Scientist: The binder covers a surface of loops, flanked by helices and a short stretch of strand, on thiamine diphosphokinase from Roseobacteraceae.

The target sequence is MIQPIVHAATPVTLLGGADIDAGDLNMCLRLAPMVVAADGGADHALRAGRSPVAVIGDMDSLTEAARTAFAAVLHPVAEQDTTDFEKCLTRIRAPLILAAGFLGGRLDHTLSTLGVLARLRACHVVLVTRDDVCVLLPAGESLWPLAAGLRLGVLPLGAARVSSAGLRWDLNDRAMAPDGLVSSSNAVASDPVRLQVAGPVLLTLPRQAAGVVTDVVLGR

The starting binder is SLVEFYEKQFERYDKSHKKFVKYFKEEGADDETIEALKEEREEYKEEIEGMIEEAKEEEEEEQ

Predicted complex (target, then binder):
């Protein structure tokens, strides 16, 4: 069992090394003020004038400025077969991780981030980009208070079965897979949306839904 | 213990935060920026103190 580096009773903002829009960063910090950085994500904290509680990773992409500024909270992790995202997720214990800077850069990093989410079944991790907020759906039933008209994606990350109520194109016990059925460009038809899920399924929503998504993950 | 974990977590953060404030002062940051950094520290201090109190109560209940 991996020992945690960070243990929090409140939401955590996790910063990665891909580009982060300033508006997204500010939103994440309002929703989850405790900051952790994954290696080069520490430069985002430095530029934003925020002091992370930990910097976790193999430390190969930090600037000297961030290394100097955050020296007391550097936690090198020498695992060779894991990404910095995975190194962080296995070492942060928190009710919610709001992660920015892990998607939208290099495609291989984006795909590996989604793979980690699916492999770890990390339903408490919410990924943020300029346009999207994404979360892995919990197994079984979940209810999502979402306004009618919002765009919505139901995207399998592996073999899955999904049923829904309240979508423009509802799913009725459908087998889904990354190389099979996916439901991109769906929309909310009625509030709330009900989803019944088996297997790893990513829910995608407009970035403006981040508050609702965090509330659902926290059981609010 | 979880109490000792939280105390160590804050101690490392506080050491780093002091250096971070010094870094920003040396870079010429205005008073508003420095005050925002101090507020950040106080908010986190309050949060960690709450987690410590909850951890102490749980230890007492388990006895």
């Amino acid at each position: 069992m991996i020992q945690p580096i960070v243990h929090a009773a409140t939401p955590v903002t996790l910063l990665g090394g891909a580009d982060i829009d300033a508006g997204d960063l500010n939103m994440c910090l309002r929703l989850a003020p405790m900051v952790v950085a994954a290696d080069g994500g520490a430069d985002h904290a430095l530029r934003a004038g925020r002091s992370p509680v930990a910097v976790i990773g193999d430390m190969d992409s930090l600037t000297e400025a961030a290394r100097t500024a955050f020296a007391a909270v550097l936690h090198p992790v020498a695992e060779q077969d894991t990404t910095d995202f995975e190194k962080c997720l296995t070492r942060i214990r928190a009710p919610l991780i709001l992660a920015a800077g892990f998607l939208g850069g290099r495609l291989d990093h984006t795909l590996s981030t989604l793979g980690v989410l699916a492999r770890l079944r990390a339903c408490h991790v919410v990924l943020v980009t300029r346009d999207d907020v994404c979360v892995l759906l919990p197994a079984g039933e979940s209810l999502w208070p979402l306004a009618a008209g919002l765009r919505l994606g139901v995207l399998p990350l592996g073999a899955a079965r999904v049923s829904s109520a309240g979508l423009r194109w509802d799913l009725n016990d459908r087998a889904m897979a990354p190389d099979g059925l996916v439901s991109s460009s769906n929309a909310v038809a009625s509030d709330p949306v009900r989803l019944q899920v088996a297997g790893p399924v990513l829910l995608t929503l407009p970035r403006q839904a981040a508050g609702v998504v965090t509330d659902v993950v926290l059981g609010r | 213990s979880l109490v000792e974990f939280y105390e160590k977590q804050f101690e490392r953060y506080d050491k780093s935060h002091k250096k971070f404030v010094k870094y920003f002062k040396e870079e010429g940051a205005d008073d508003e920026t420095i005050e925002a950094l101090k507020e950040e520290r106080e908010e986190y201090k309050e949060e960690i103190e709450g987690m410590i109190e909850e951890a102490k109560e749980e230890e007492e209940e388990e006895q």

How do they meet?

Colleague: The binder's first helix runs from the target's N-terminal loop, around H7, toward target L46 and F70. Its second helix lies against target A8 to T10, M34, R50 and S51. All structures and binding changes here are computed, with no measurement to confirm them.

Scientist: Take F24N/E40R. Binder F24 rests on target G49, while binder E40 forms a salt bridge with target R50 and hydrogen-bonds to the S51 backbone. What happens?

Colleague: The pair is predicted to destabilize the complex, and no reliable pose emerges. Arginine facing target R50 could turn attraction into repulsion, though losing the phenylalanine may also matter. The starting binder remains the working design.

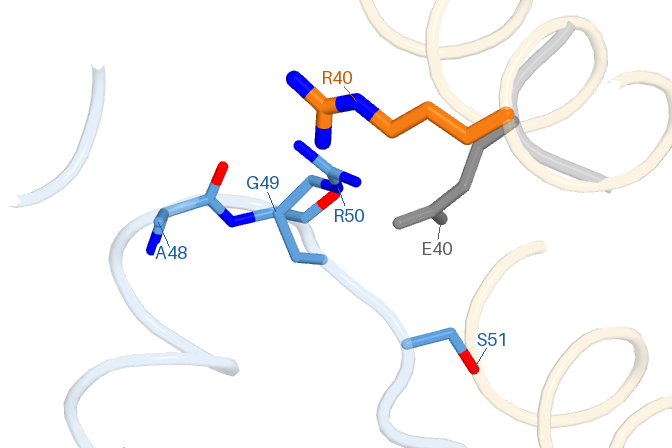
E40R overlaid on the earlier pose near target G49, R50 and S51, with the old side chain gray, the new one orange and target residues blue. Each close-up shows one of several predicted models, with close polar atoms joined by dashes; some don't hold up in repeat predictions, and the text doesn't count them.

Scientist: What about K15Q/Y23T? Binder K15 touches target A72, and binder Y23 lies against target L46.

Colleague: Predicted binding is about the same, so neither is kept. Glutamine still reaches target A72, while threonine has no consistent partner. Small contacts shift elsewhere, perhaps compensating for the missing ring.

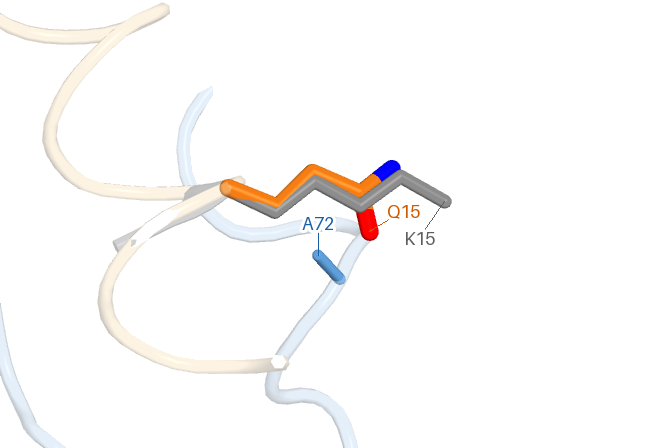
K15Q beside target A72.

Scientist: In Y13P/E47F, binder Y13 starts against target S51 and V53, and binder E47 hydrogen-bonds to target T10.

Colleague: That mutant is less likely to bind, by the model, and is set aside. Its placement is uncertain. Proline may disrupt the first helix, and phenylalanine's side chain cannot hydrogen-bond, but their effects aren't separable.

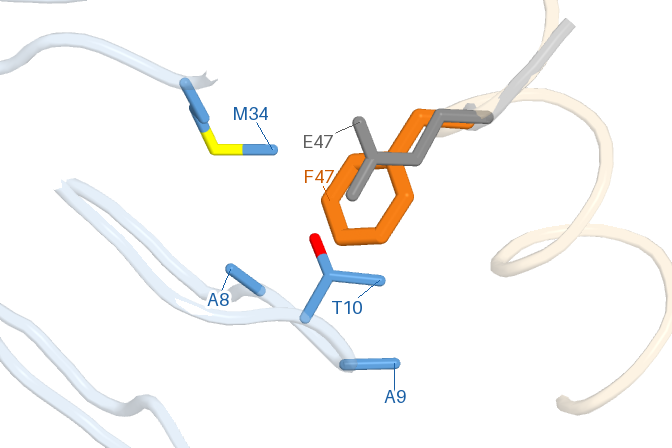
E47F overlaid on the earlier pose near target A9, T10 and M34.

Scientist: And L2M/E47Y? Binder L2 packs against target H7, and binder E47 again begins at target T10.

Colleague: Predicted binding is much stronger, and this becomes the working design. Methionine keeps the contact with target H7. Tyrosine hydrogen-bonds to the target's A9 backbone and packs against M34. A ring with a polar tip plausibly suits this mix of exposed backbone and nonpolar side chain, although methionine may share the credit.

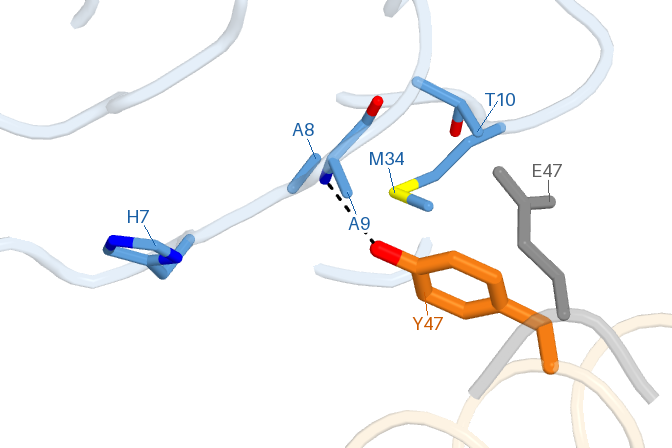
E47Y among target A9, T10 and M34.

Scientist: Consider Q9R/E40N. Binder Q9 now only grazes target I5 to H7 and V53, while binder E40 holds target R50 and S51.

Colleague: The predicted effect is strongly negative, with no dependable pose, so both are dropped. Asparagine is uncharged and may be too short to reach the target backbone, while arginine may crowd a largely nonpolar patch.

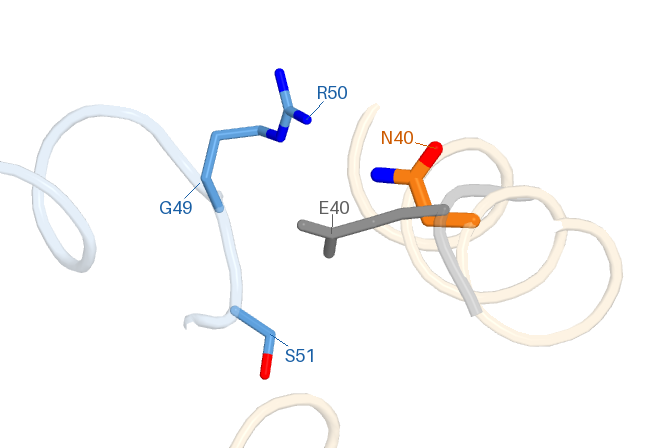
E40N overlaid on the earlier pose near target G49, R50 and S51.

Scientist: How does F20L/F24H fare? Binder F20 sits among target L46, G49, R50, S51 and F70, with binder F24 nearby on target G49.

Colleague: It is expected to be a stronger binder, and both mutations join the working design. Leucine touches the same target residues as phenylalanine did. Histidine stays on target G49 and adds a hydrogen bond to the L46 backbone. That bond could explain the gain, as could a better fit for leucine.

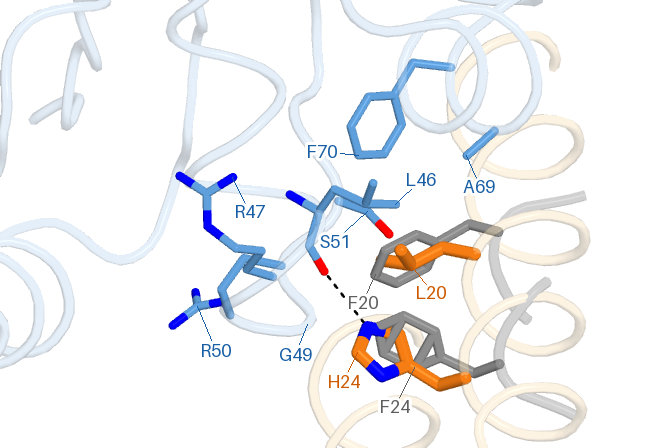
F20L and F24H beside target L46, G49, S51 and F70.

Scientist: Y23F/Y44F removes the hydroxyls from binder Y23, on target L46, and binder Y44, on target V53.

Colleague: The predicted effect is essentially neutral, and the tyrosines stay. Each phenylalanine keeps the same partner, suggesting that the rings do the packing and the hydroxyls add little.

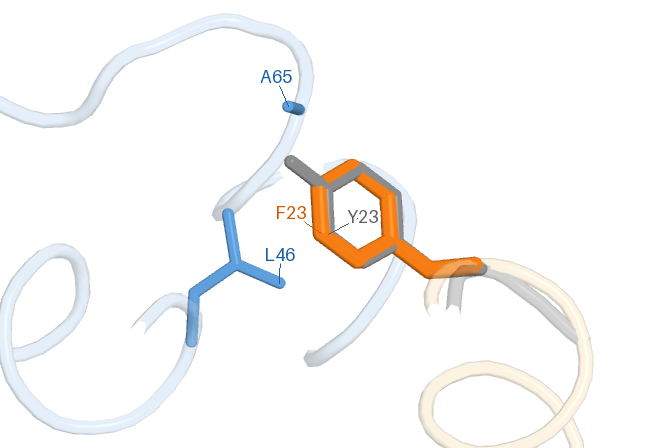
Y23F near target L46 and A65.

Scientist: What of L20A/H24F? Binder L20 fills the patch between target L46, S51 and F70, and binder H24 bonds to the target's L46 backbone.

Colleague: This is predicted to destabilize the complex severely and isn't kept. Alanine reaches only target F70. Phenylalanine packs on target L46 and G49 but loses the hydrogen bond. Since earlier designs accommodate F24, an underfilled patch at binder position 20 is the likelier cause.

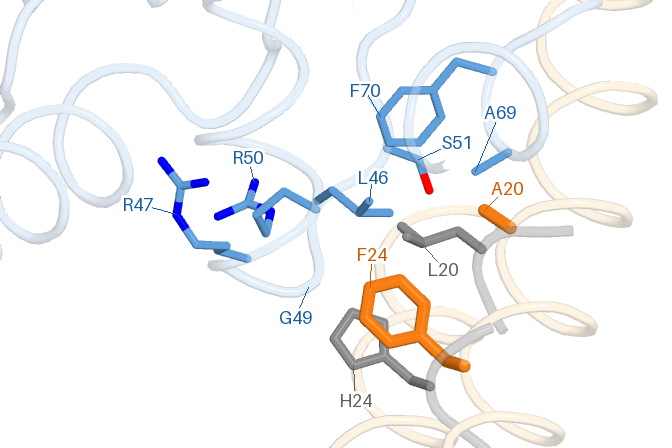
L20A and H24F near target L46, G49 and F70.

Scientist: In Y44F/Y47R, binder Y44 starts on target V53. Binder Y47 bonds to the target's A9 backbone and packs against T10 and M34.

Colleague: Predicted binding is far weaker, so the working design stands. Phenylalanine touches target M34 and V53, but arginine abandons the tyrosine's partners for target P33. Y44F appears harmless alongside Y23F, which points toward the loss of binder Y47.

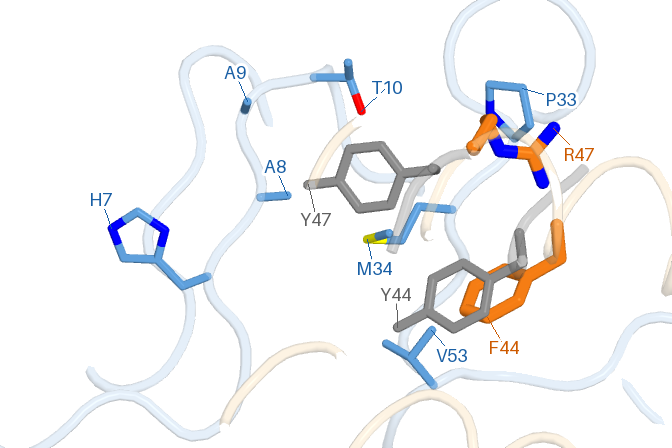
Y47R and Y44F near target A9, T10, P33, M34 and V53.

Scientist: And R12K/Y44F? Binder R12 hydrogen-bonds to the backbone of target A72 and L74, and binder Y44 rests on target V53.

Colleague: By the model, this mutant is much less likely to bind, and it is discarded. Phenylalanine packs against target P33 and V53, whereas lysine merely brushes target A72 and V73. Charge alone seems insufficient: arginine's broad guanidinium group can bridge backbone carbonyls in a way lysine may not.

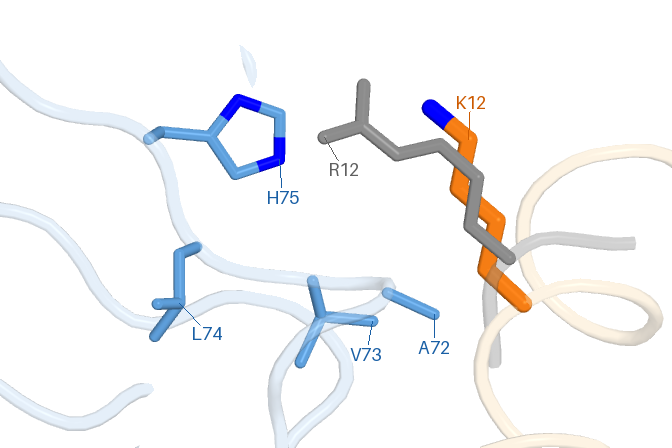
R12K near target A72, V73 and L74.

Scientist: Then there's F5T/Q9N. Binder F5 covers target I5, V6 and H7, while binder Q9 skims that loop and target V53.

Colleague: The predicted effect is large and negative, so neither carries forward. Both shorter side chains lack lasting target contacts, and binder Y6 loses a hydrogen bond to target H7. Removing the ring probably costs more, since glutamine was making little contact.

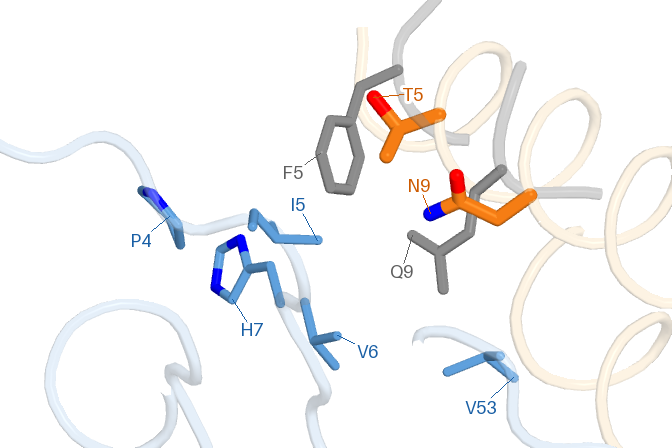
F5T and Q9N near target I5, V6, H7 and V53.

Scientist: What does L20F/Y44V do? Binder L20 occupies the patch by target L46 and F70, and binder Y44 contacts target V53.

Colleague: It is expected to be a far weaker binder and is left behind. The model finds no convincing arrangement. F20 fits in earlier designs, so suspicion falls on valine, which is short and a poor helix former, though phenylalanine might fit differently beside binder H24.

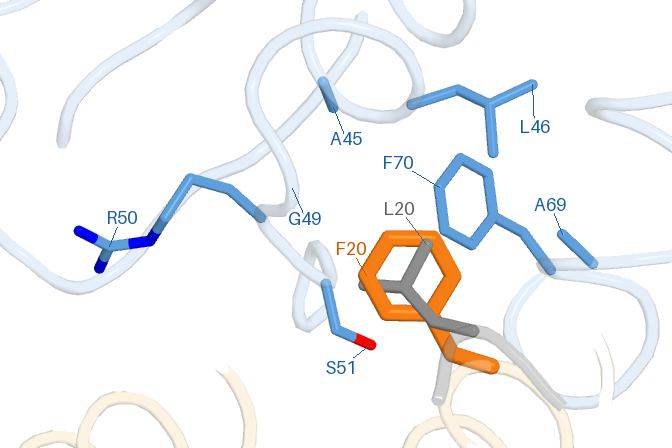
L20F among target L46, G49, S51 and F70.

Scientist: For S16V/Y23T, binder S16 hydrogen-bonds to the target's A69 backbone and touches V73. Binder Y23 lies on target L46.

Colleague: Predicted binding weakens sharply, no pose is trustworthy, and the working design is unchanged. Y23T is tolerated alongside K15Q, so valine is the likelier problem. It lacks serine's hydroxyl and adds branched bulk close to the target backbone.

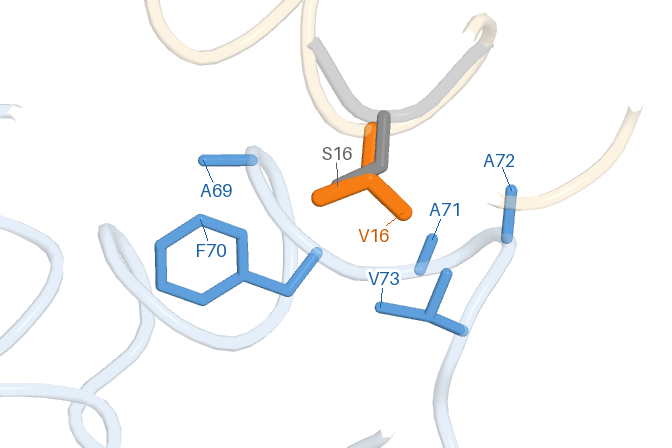
S16V overlaid on the earlier pose near target A69, A72 and V73.

Scientist: How about M2L/R12K? Binder M2 touches target H7, and binder R12 holds the backbone of target A72 and L74.

Colleague: The predicted effect is negative, and both are passed over. Leucine doesn't stay on target H7, and lysine again only grazes target A72 and V73. Both R12K mutants lose those backbone bonds, which supports arginine here without isolating its contribution.

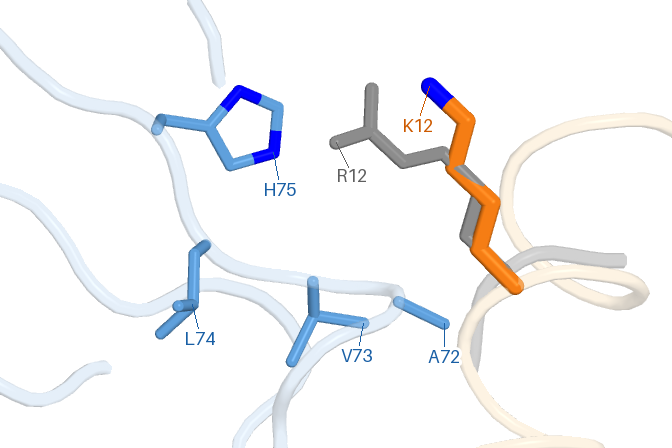
R12K beside target A72, V73 and L74.

Scientist: Take M2Y/Y47Q, with binder M2 starting on target H7 and binder Y47 on target A9, T10 and M34.

Colleague: This pair is predicted to destabilize the complex greatly and isn't adopted. The new tyrosine still packs against target H7, but glutamine hardly reaches target T10 and M34 and misses the A9 backbone. Losing binder Y47's combined packing and hydrogen bonding is again the likely reason.

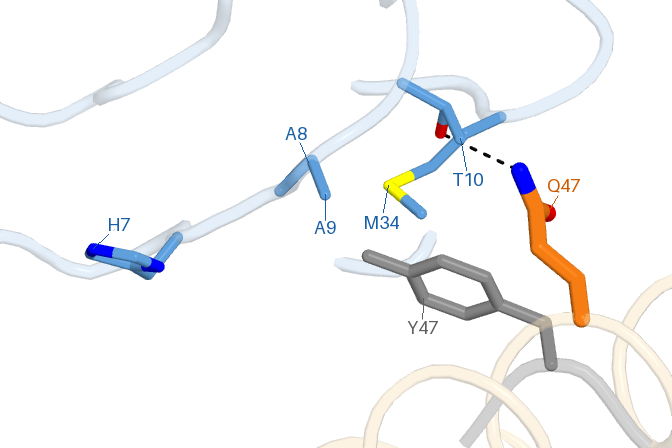
Y47Q near target A9, T10 and M34.

Scientist: And L20E/E40T? Binder L20 nestles by target L46 and F70, while binder E40 pairs with target R50 and the S51 backbone.

Colleague: The mutant is far less likely to bind, by the model, and isn't retained. It has no well-defined pose. Glutamate would put a charge against nonpolar side chains, and threonine probably cannot span the gap to target S51.

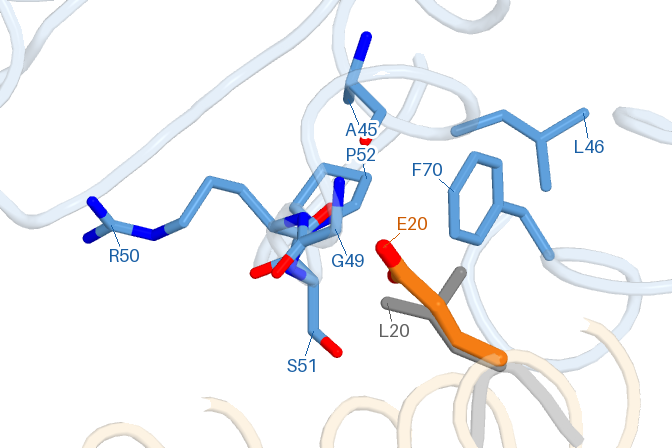
L20E overlaid on the earlier pose near target L46, S51 and F70.

Scientist: What happens with K19A/E40Q? Binder K19 leans on target A69, and binder E40 has its salt bridge to target R50 and bond to the S51 backbone.

Colleague: Together they are predicted to stabilize the complex, and both enter the working design. Alanine keeps the contact with target A69. Glutamine gives up the salt bridge but packs against target R50 and hydrogen-bonds to the backbone of G49 and S51. Binder H17 also gains a bond to target S51. Glutamine keeps glutamate's reach and can both donate and accept hydrogen bonds, which may suit this loop, though helix-friendly alanine could also contribute.

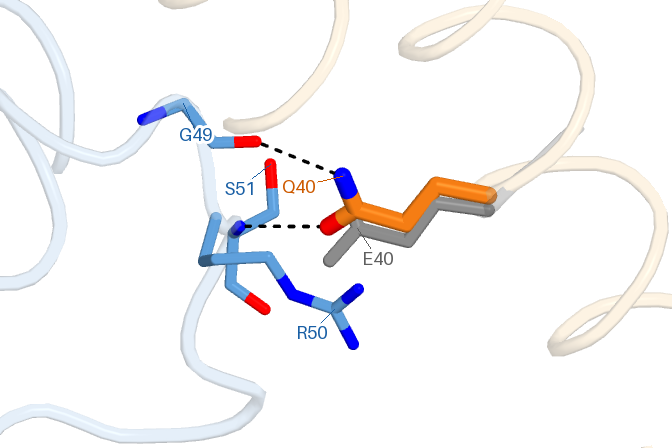
E40Q beside target G49, R50 and S51.

Scientist: Which design comes out best overall?

Colleague: That one, carrying L2M/K19A/F20L/F24H/E40Q/E47Y. Its modelled interface is confident, and its predicted binding is much stronger than the starting binder's.

Its sequence is SMVEFYEKQFERYDKSHKALVKYHKEEGADDETIEALKEQREEYKEYIEGMIEEAKEEEEEEQ

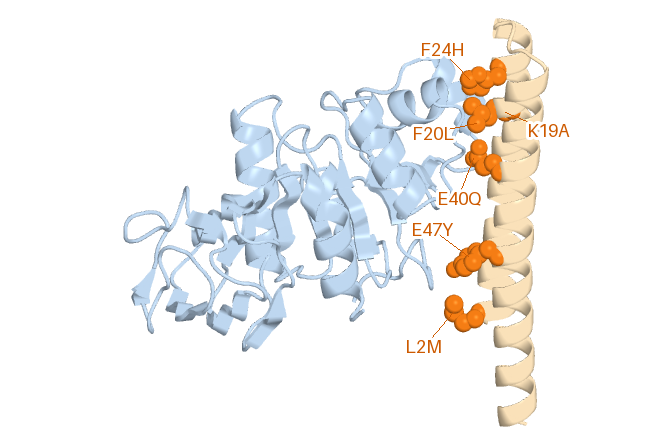
The final complex, with the target pale blue, the binder pale orange and side chains that differ from the start as orange spheres.

Scientist: So what does this target want from a binder?

Colleague: The predictions favor nonpolar packing combined with hydrogen bonds to exposed target backbone, though paired mutations make individual roles inferences. For packing, they favor binder F5 over target I5 to H7, leucine at binder position 20 by target L46 and F70, and an aromatic ring at binder position 44 on target V53. For backbone bonds, they favor binder R12 at target A72, S16 at target A69, H24 at target L46, Q40 at target G49 and S51, and Y47 at target A9, where its ring also covers target M34. Binder positions 15 and 23 look more forgiving.

They argue against proline within the first helix, shrinking binder positions 5, 20 or 44, and adding charge at 20. Also disfavored in the binder are lysine at 12, valine at 16, short or positive side chains at 40, and replacing the tyrosine at 47.